The target was DNA-directed RNA polymerase subunit Rpo4, from Archaea.

Target sequence: MPPKVLSEKCLTLSEVKELLEEREKEGRLSHAQKATLDYVRLFSKLSASKSRELVNLLVEKYELKELTATQIVNVLPQTVDELKVFLAYETKSFRKEELEGMVNLIREFSEKPE

Starting minibinder sequence: ESEILKDYLYLIFQFGDDDNYLLAILIDKNGTFTLSEYEFDSEEEYKEFEEEISSSTISTSDIREILYPEDLAPAGGSTSYKERYKKFLRKLQ

Predicted starting complex, target first:
């Protein structure tokens, strides 16, 4: 029997980090939560706000699916070849200029992660 | 019920009371996180959903296997997050 879904949103690694760190202040984390927090601390690169901003820009400027944009932001590919790995399931094709634009945007955020 | 388990492991993150509301962080088999907010019409519906989740065998080792897919054979250097994530995505293609 399915519940009513009020909201559903893909999270970046740094957003998961913030939520779990906030939860940790209120009490002990479960073993699964702690394992997740260790992982996202190790691999997040941007602040939560910067990561969300980049996801939103990728979706708005390049019409990427939210899932695709989130996966890109979690990795921050630095080259067109690396970026293309995440675009395999997009229904839209991208011009060379668009691919380069995405990489430039990703690099810009990588240089100012906070 | 069983489709939920095929696509996601649950990582429960609740705020406030547990009456008819659940805020959860879910992880799928690709290692992608989703924040989902649920409302239940009754306590009975909440208990049914919670029982279905609890009957799912979600363990710390299961979530670690999603987050850290099979490591490379003994390597002389560290594997970057980027390589692990790329490997994880390719494995699911």
């Amino acid at each position: 029997m399915p519940p009513k879904v009020l909201s559903e949103k893909c999270l970046t690694l740094s957003e998961v980090k913030e939520l779990l760190e906030e939860r940790e202040k209120e009490g002990r984390l479960s073993h699964a939560q702690k394992a997740t927090l260790d992982y996202v601390r190790l691999f997040s690169k941007l602040s939560a706000s910067k990561s969300r901003e980049l996801v939103n820009l990728l979706v708005e400027k390049y019409e990427l699916k939210e899932l695709t944009a989130t996966q890109i932001v979690n990795v921050l590919p630095q080259t067109v070849d690396e970026l293309k790995v995440f675009l395999a399931y997009e229904t839209k094709s991208f011009r060379k200029e668009e691919l380069e634009g995405m990489v430039n945007l990703i690099r810009e955020f990588s240089e100012k992660p906070e | 019920e069983s489709e939920i388990l095929k696509d996601y492991l649950y990582l429960i993150f609740q705020f406030g009371d547990d009456d008819n509301y659940l805020l959860a962080i879910l992880i799928d088999k690709n290692g992608t996180f989703t924040l989902s907010e649920y409302e239940f019409d009754s306590e009975e519906e909440y208990k049914e959903f919670e029982e279905e989740i609890s009957s799912s065998t979600i363990s710390t080792s299961d979530i670690r296997e999603i987050l850290y897919p099979e490591d490379l054979a003994p390597a002389g250097g560290s594997t970057s997050y980027k390589e692990r994530y790329k490997k994880f995505l390719r494995k699911l293609q």

All structures and outcomes were computed predictions, with nothing measured in a laboratory.

Round 1 gave the starting binder, the initial reference, tryptophan in place of Phe33 and histidine in place of Tyr81. Phe33 had paired its backbone with target Leu11 and nestled among target Leu13, Val16, Thr36 and Val40; Tyr81 had touched target Val75. Predicted binding worsened greatly. No reliable complex emerged, possibly because tryptophan overfilled that pocket.

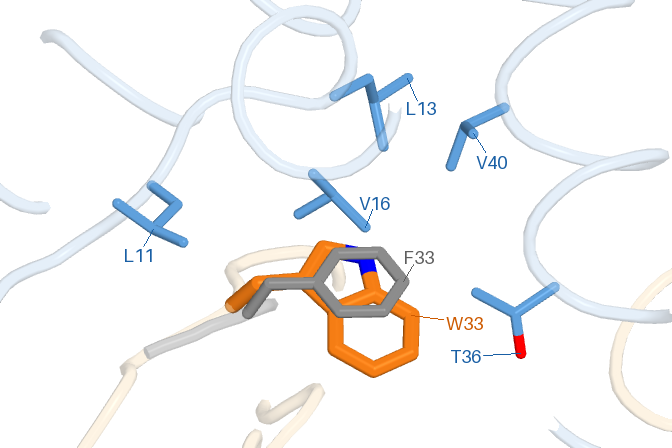
Tryptophan in place of Phe33 by target Leu13, Val16 and Thr36, with the old side chain gray, the new orange and target residues blue. The close-ups each come from a single predicted structure, whose polar contacts are dashed; the text follows the consensus of the predictions, so the two can differ.

Round 2 put alanine in place of Tyr81 and glutamine in place of Tyr85, removing rings that met target Val75 and Phe86, respectively. This binder was expected to bind about as avidly as the reference, which stayed. Both new residues contacted target Phe43, suggesting an adaptable third helix.

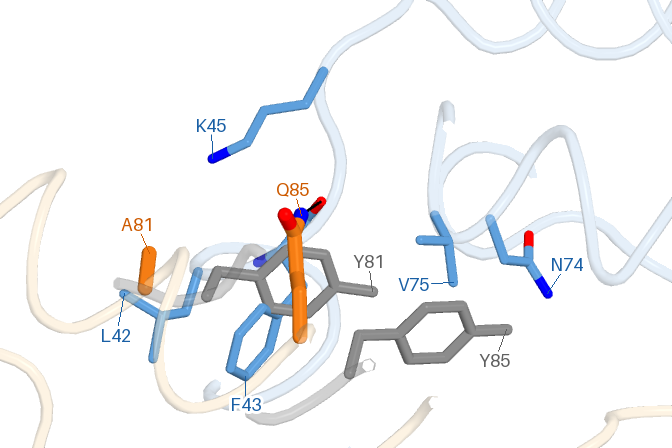
Alanine in place of Tyr81 and glutamine in place of Tyr85 near target Phe43 and Val75, with the old binder overlaid.

Round 3 introduced valine in place of Ile12, whose backbone hydrogen-bonded to target Gln33, and histidine in place of the pocket residue Phe33. With these applied, modelled binding was sharply reduced. The binder's placement became uncertain; a polar ring may have suited the largely hydrophobic pocket poorly.

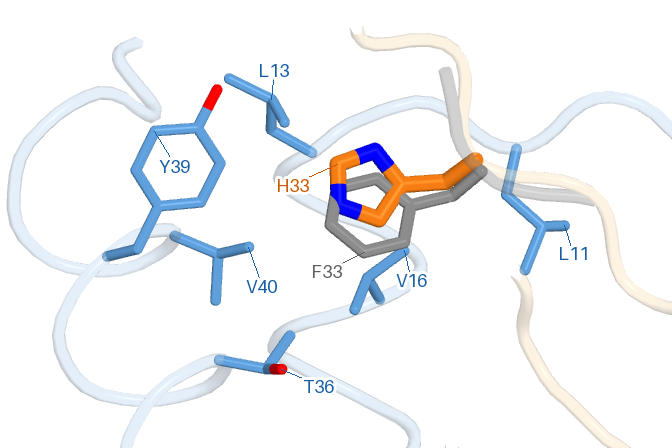
Histidine in place of Phe33 by target Leu13, Val16 and Tyr39.

Round 4 combined asparagine in place of Phe33, tyrosine in place of Phe49 and isoleucine in place of Thr60. The old residues had contacted the target's pocket, Pro3 and His31, respectively. Predicted binding fell steeply. No dependable arrangement was found, perhaps because small, polar asparagine left the pocket unfilled.

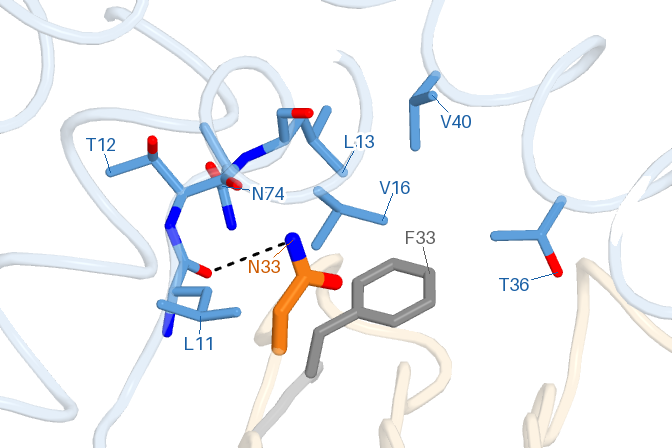
Asparagine in place of Phe33 by target Leu13, Val16 and Val40.

Round 5 tried asparagine in place of Thr32, which lay against target Leu67, and isoleucine in place of Tyr68, against target Tyr39. Expected affinity roughly matched that of the reference, which was retained. In a shifted complex, both contacts persisted, while Asn32 hydrogen-bonded to target Gln71 and Ile68 reached target Phe43, apparently without net benefit.

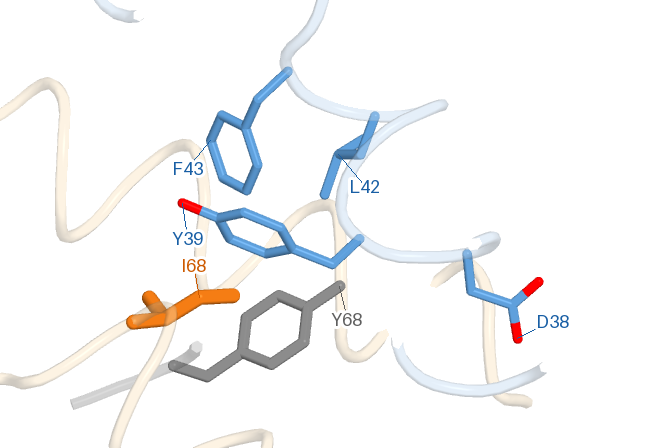
Isoleucine in place of Tyr68 beside target Tyr39 and Phe43.

Round 6 set histidine in place of Tyr21, isoleucine in place of Glu48 and alanine in place of Gln93. Tyr21 had rested on target Leu6, Glu48 had grazed target Met1, and Gln93 had no lasting partner. Modelled binding was maintained, and the reference stood. His21 only brushed target Leu6 and the others made no steady contact, so these positions probably contributed little.

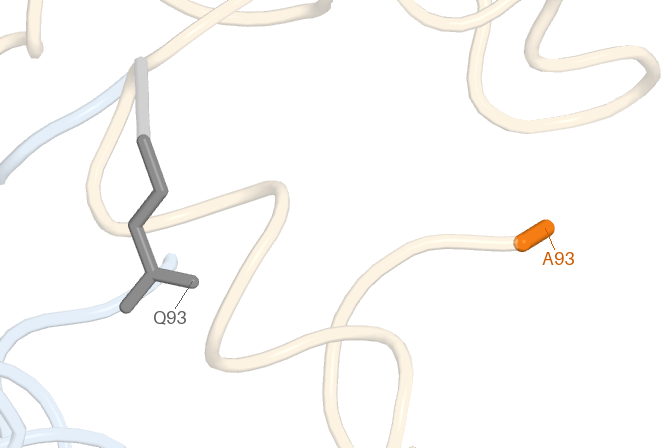
Alanine in place of Gln93, with the old binder overlaid and no target residue nearby.

Round 7 used isoleucine in place of Phe33, in the pocket, and serine in place of Tyr81, beside target Val75. Predicted binding worsened. The complex could not be modelled confidently. Since Tyr81 had been dispensable in round 2, the likelier cause was a pocket preferring a flat phenyl ring to a branched chain.

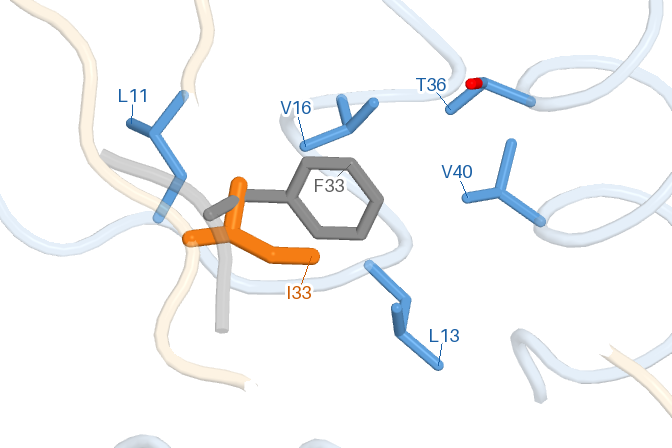
Isoleucine in place of Phe33 by target Leu13, Val16 and Thr36.

Round 8 put glycine in place of Glu37, which contacted target Leu6 and Ser7, and glutamine in place of Glu39, which salt-bridged target Lys4 and touched Leu6. The variant was expected to bind about as well as the reference and was not adopted. The salt bridge vanished, but both positions kept their backbone hydrogen bonds, suggesting that strand pairing mattered more than these charges.

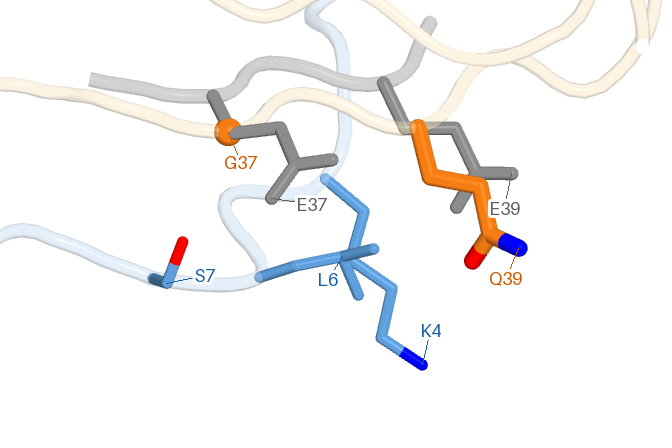
Glycine in place of Glu37 and glutamine in place of Glu39 along target Lys4, Leu6 and Ser7.

Round 9 altered the first strand, with methionine in place of Phe13, which touched target Leu19 and Arg23, and leucine in place of Asp17, which had no steady partner. Modelled binding was enhanced, and this became the reference. Met13 kept both contacts and added target Leu20 and Gln33, while binder Gln14 gained a backbone hydrogen bond to target Arg23. Flexible methionine may have fitted the helical surface better, though binder Leu17, still unengaged, could have helped indirectly.

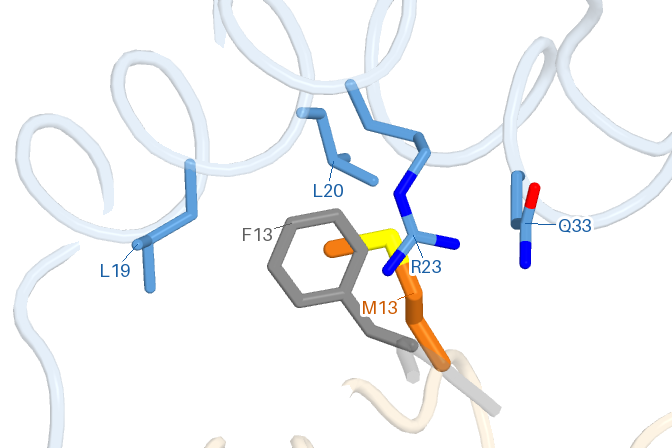
Methionine in place of Phe13 among target Leu19, Leu20, Arg23 and Gln33.

Round 10 introduced arginine in place of Ser36, which skimmed target Ser7 and Glu8, and valine in place of Glu37, paired with target Leu6 and Ser7. Predicted binding improved, and both replacements were carried forward. Arg36 salt-bridged target Glu8 and lay against target Val5, while Val37 preserved the pairing. Charge complementarity and valine's preference for strands may both have helped.

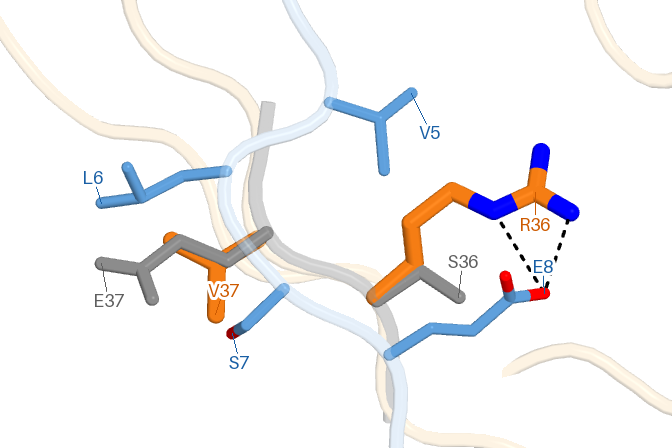
Arginine in place of Ser36 and valine in place of Glu37 along target Val5 to Glu8.

Round 11 tried arginine in place of Tyr38, which covered target Pro3 and Val5, and leucine in place of Ile58, which grazed target Ala32. This binder was expected to bind far less avidly than the reference. It had no trustworthy placement, possibly because a charged chain could not substitute for a ring on that nonpolar patch.

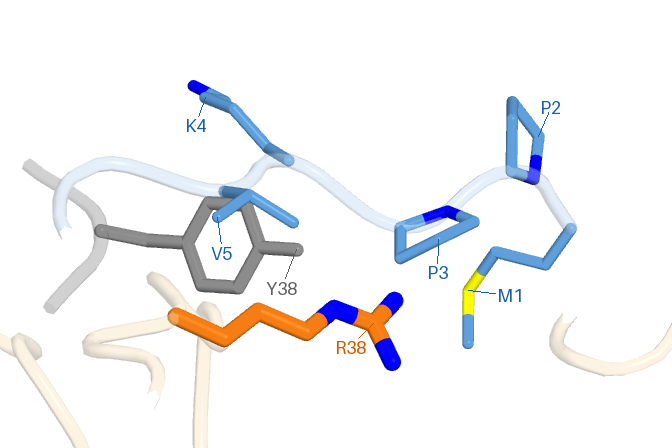
Arginine in place of Tyr38 near target Pro3 and Val5.

Round 12 set asparagine in place of Arg36, the partner of target Val5 and Glu8, and tyrosine in place of Leu92, which brushed target Gln71 and Tyr89. Modelled binding was greatly reduced. The binder shifted, Asn36 scarcely reached target Ser7 and Glu8, and Tyr92 met target Leu11 and Leu19. Either the lost salt bridge or the added bulk could have been responsible.

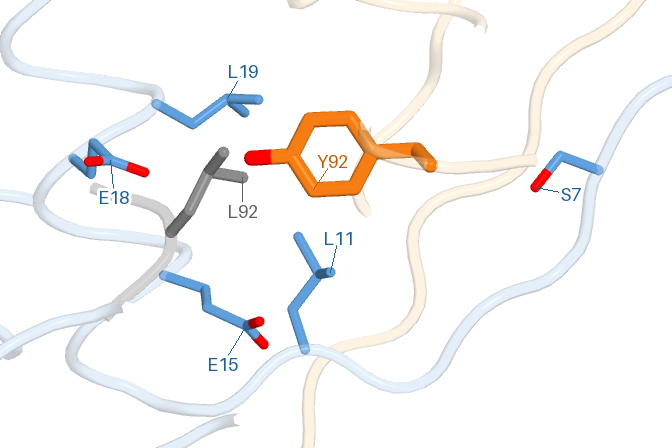
Tyrosine in place of Leu92 near target Leu11 and Leu19, with the old binder overlaid.

Round 13 combined tyrosine in place of Met13, tyrosine in place of Glu39 and valine in place of Leu89. Met13 had touched target Leu20, Arg23 and Gln33, Glu39 had paired with target Lys4, and Leu89 had met target Val85. Predicted binding worsened markedly. In the displaced binder, Tyr39 stayed paired but Tyr13 and Val89 disengaged, pointing to lost hydrophobic packing.

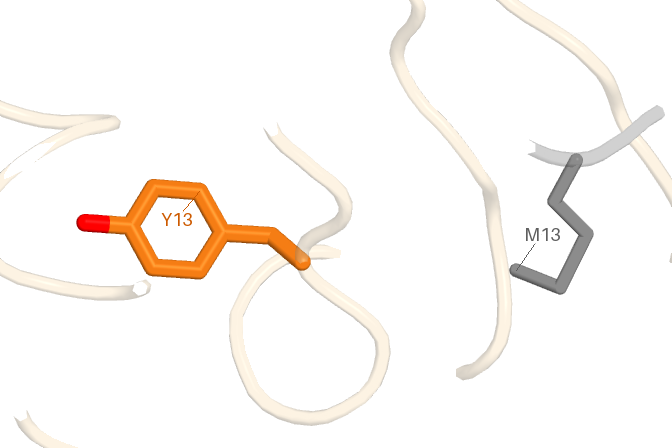
Tyrosine in place of Met13, with the old binder overlaid and no target residue nearby.

Round 14 used aspartate in place of Glu39, glutamate in place of Tyr68 and lysine in place of Arg84. Glu39 had paired with target Lys4; the others had contacted target Tyr39, with Arg84 also reaching target Phe43. Expected affinity was far below that of the reference. The binder moved, and although Asp39 remained paired, Glu68 and Lys84 lost contact, perhaps leaving that aromatic patch poorly covered.

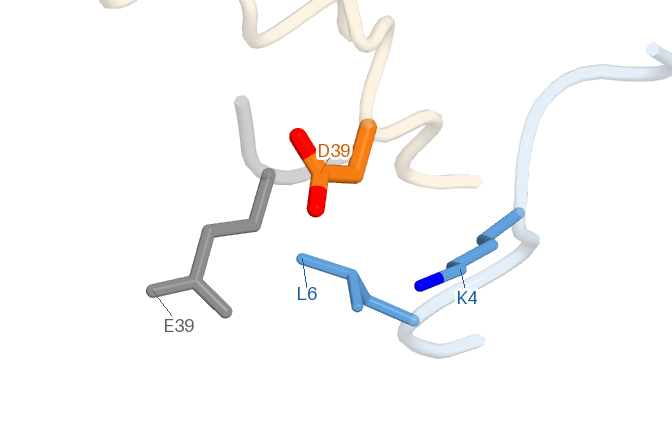
Aspartate in place of Glu39 beside target Lys4 and Leu6.

Round 15 again put aspartate in place of Glu39, opposite target Lys4, now with leucine in place of Phe40, on target Pro3. Modelled binding was sharply reduced. Both local contacts survived, but the binder shifted and its Tyr85 left target Glu82 and Phe86. The local contacts did not explain this, though aspartate's low strand propensity may have contributed.

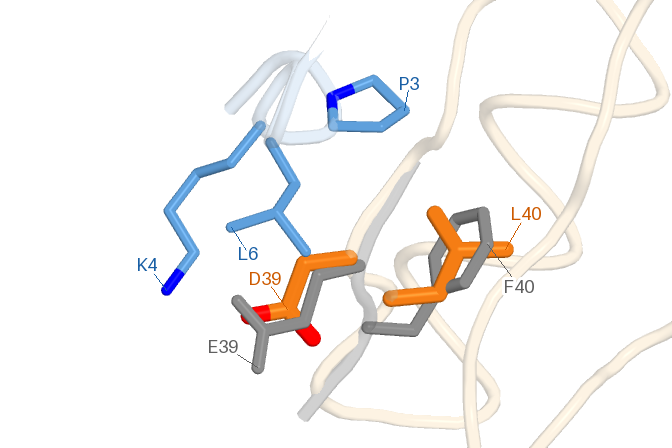
Aspartate in place of Glu39 and leucine in place of Phe40 near target Pro3, Lys4 and Leu6.

Round 16 introduced phenylalanine in place of Met13, glutamate in place of Thr60 and phenylalanine in place of Leu67. Met13 had contacted target Leu20, Arg23 and Gln33; Thr60, target His31 and Ala32; and Leu67, target Tyr39. Predicted binding fell steeply. Most of these contacts persisted, but the binder moved, losing interactions with target Ala32 and Glu82. The bulkier rings may have disturbed its seating.

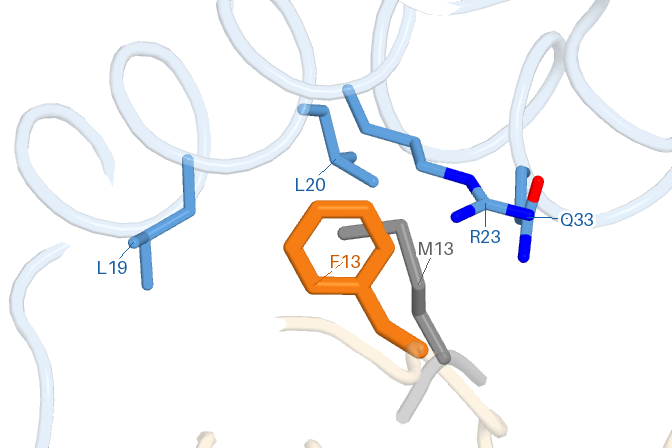
Phenylalanine in place of Met13 among target Leu20, Arg23 and Gln33.

Round 17 tried lysine in place of Met13, glutamate in place of Phe15 and phenylalanine in place of Leu35. The first two had lain around target Leu19, Leu20 and Arg23, while Leu35 had paired with target Lys9 and touched target Leu11. The variant was expected to bind much more weakly than the reference. No convincing complex resulted, plausibly because charges entered a hydrophobic patch or the ring crowded the paired strands.

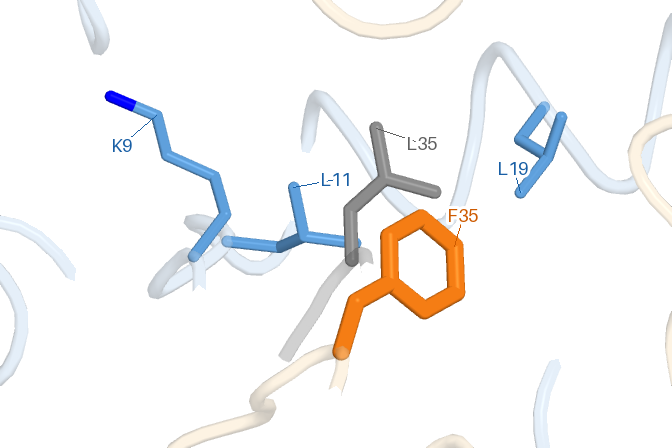
Phenylalanine in place of Leu35 near target Lys9, Leu11 and Leu19.

Round 18 combined asparagine in place of Thr32, alanine in place of Thr57 and glutamate in place of Thr60. Thr32 had touched target Leu67, Thr57 nothing steadily, and Thr60 target His31 and Ala32. Modelled binding was enhanced, and all three entered the reference. Asn32 added a hydrogen bond to target Gln71, and Glu60 kept only target His31. Both had appeared earlier in combinations that brought no gain, so no single replacement could be credited.

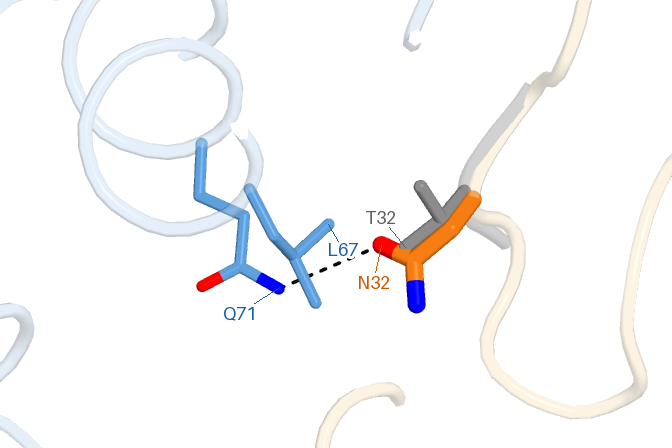
Asparagine in place of Thr32 beside target Leu67 and Gln71.

Round 19 set arginine in place of Ser78 and glutamate in place of Lys87, neither of which had steadily engaged the target. Predicted binding held, and the reference stayed. The binder shifted, but both residues remained unengaged, probably explaining the tolerance.

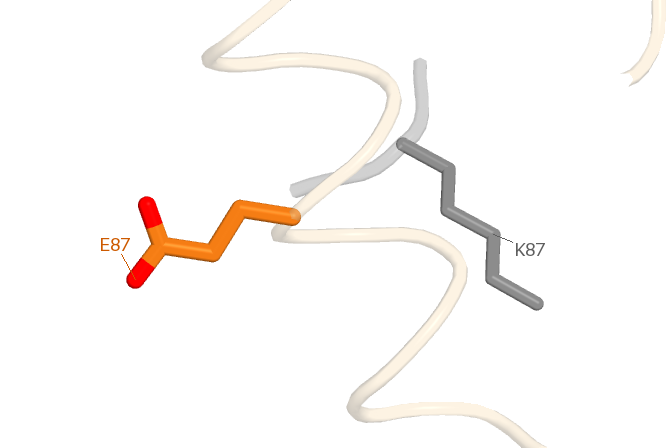
Glutamate in place of Lys87, with no target residue nearby.

The best design came from round 18 and was predicted to bind far better than the start. It carried the replacements Met13, Leu17, Asn32, Arg36, Val37, Ala57 and Glu60.

Final sequence: ESEILKDYLYLIMQFGLDDNYLLAILIDKNGNFTLRVYEFDSEEEYKEFEEEISSSAISESDIREILYPEDLAPAGGSTSYKERYKKFLRKLQ

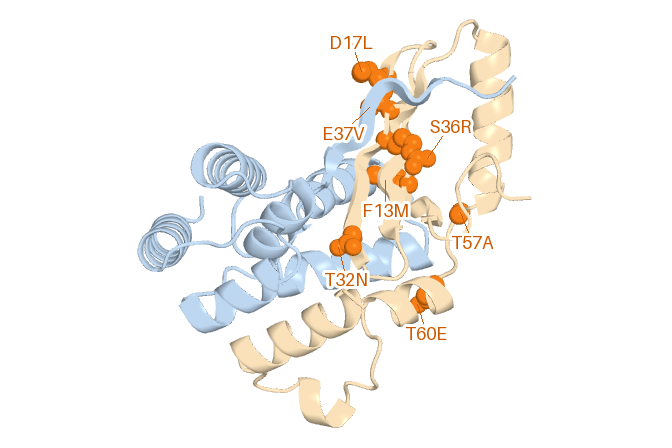
The final complex, with the target pale blue, the binder pale orange and side chains differing from the start as orange spheres.

Overall, the predictions favored a binder whose third strand, from position 33 to 39, paired with the target's backbone between Lys4 and Leu11. Phenylalanine at 33 was the best-supported requirement, since every variant with a larger, polar or branched substitute fared worse. The strand's preferred side chains also included leucine at 35, arginine at 36 facing target Glu8, valine at 37, and aromatics at 38 and 40 over target Pro3. Around it, the favored binder offered flexible, hydrophobic Met13 to target Leu19 and Leu20, polar Asn32 to target Gln71, Leu67, Tyr68 and Arg84 to target Tyr39 and Phe43, and Leu89 to target Val85.

The predictions disfavored combinations with rings or charge at binder position 13, charge at 15, 38 or 68, aspartate or tyrosine at 39, or extra bulk at 35, 67 or 92. Because replacements always came in groups, each of these preferences remained an inference.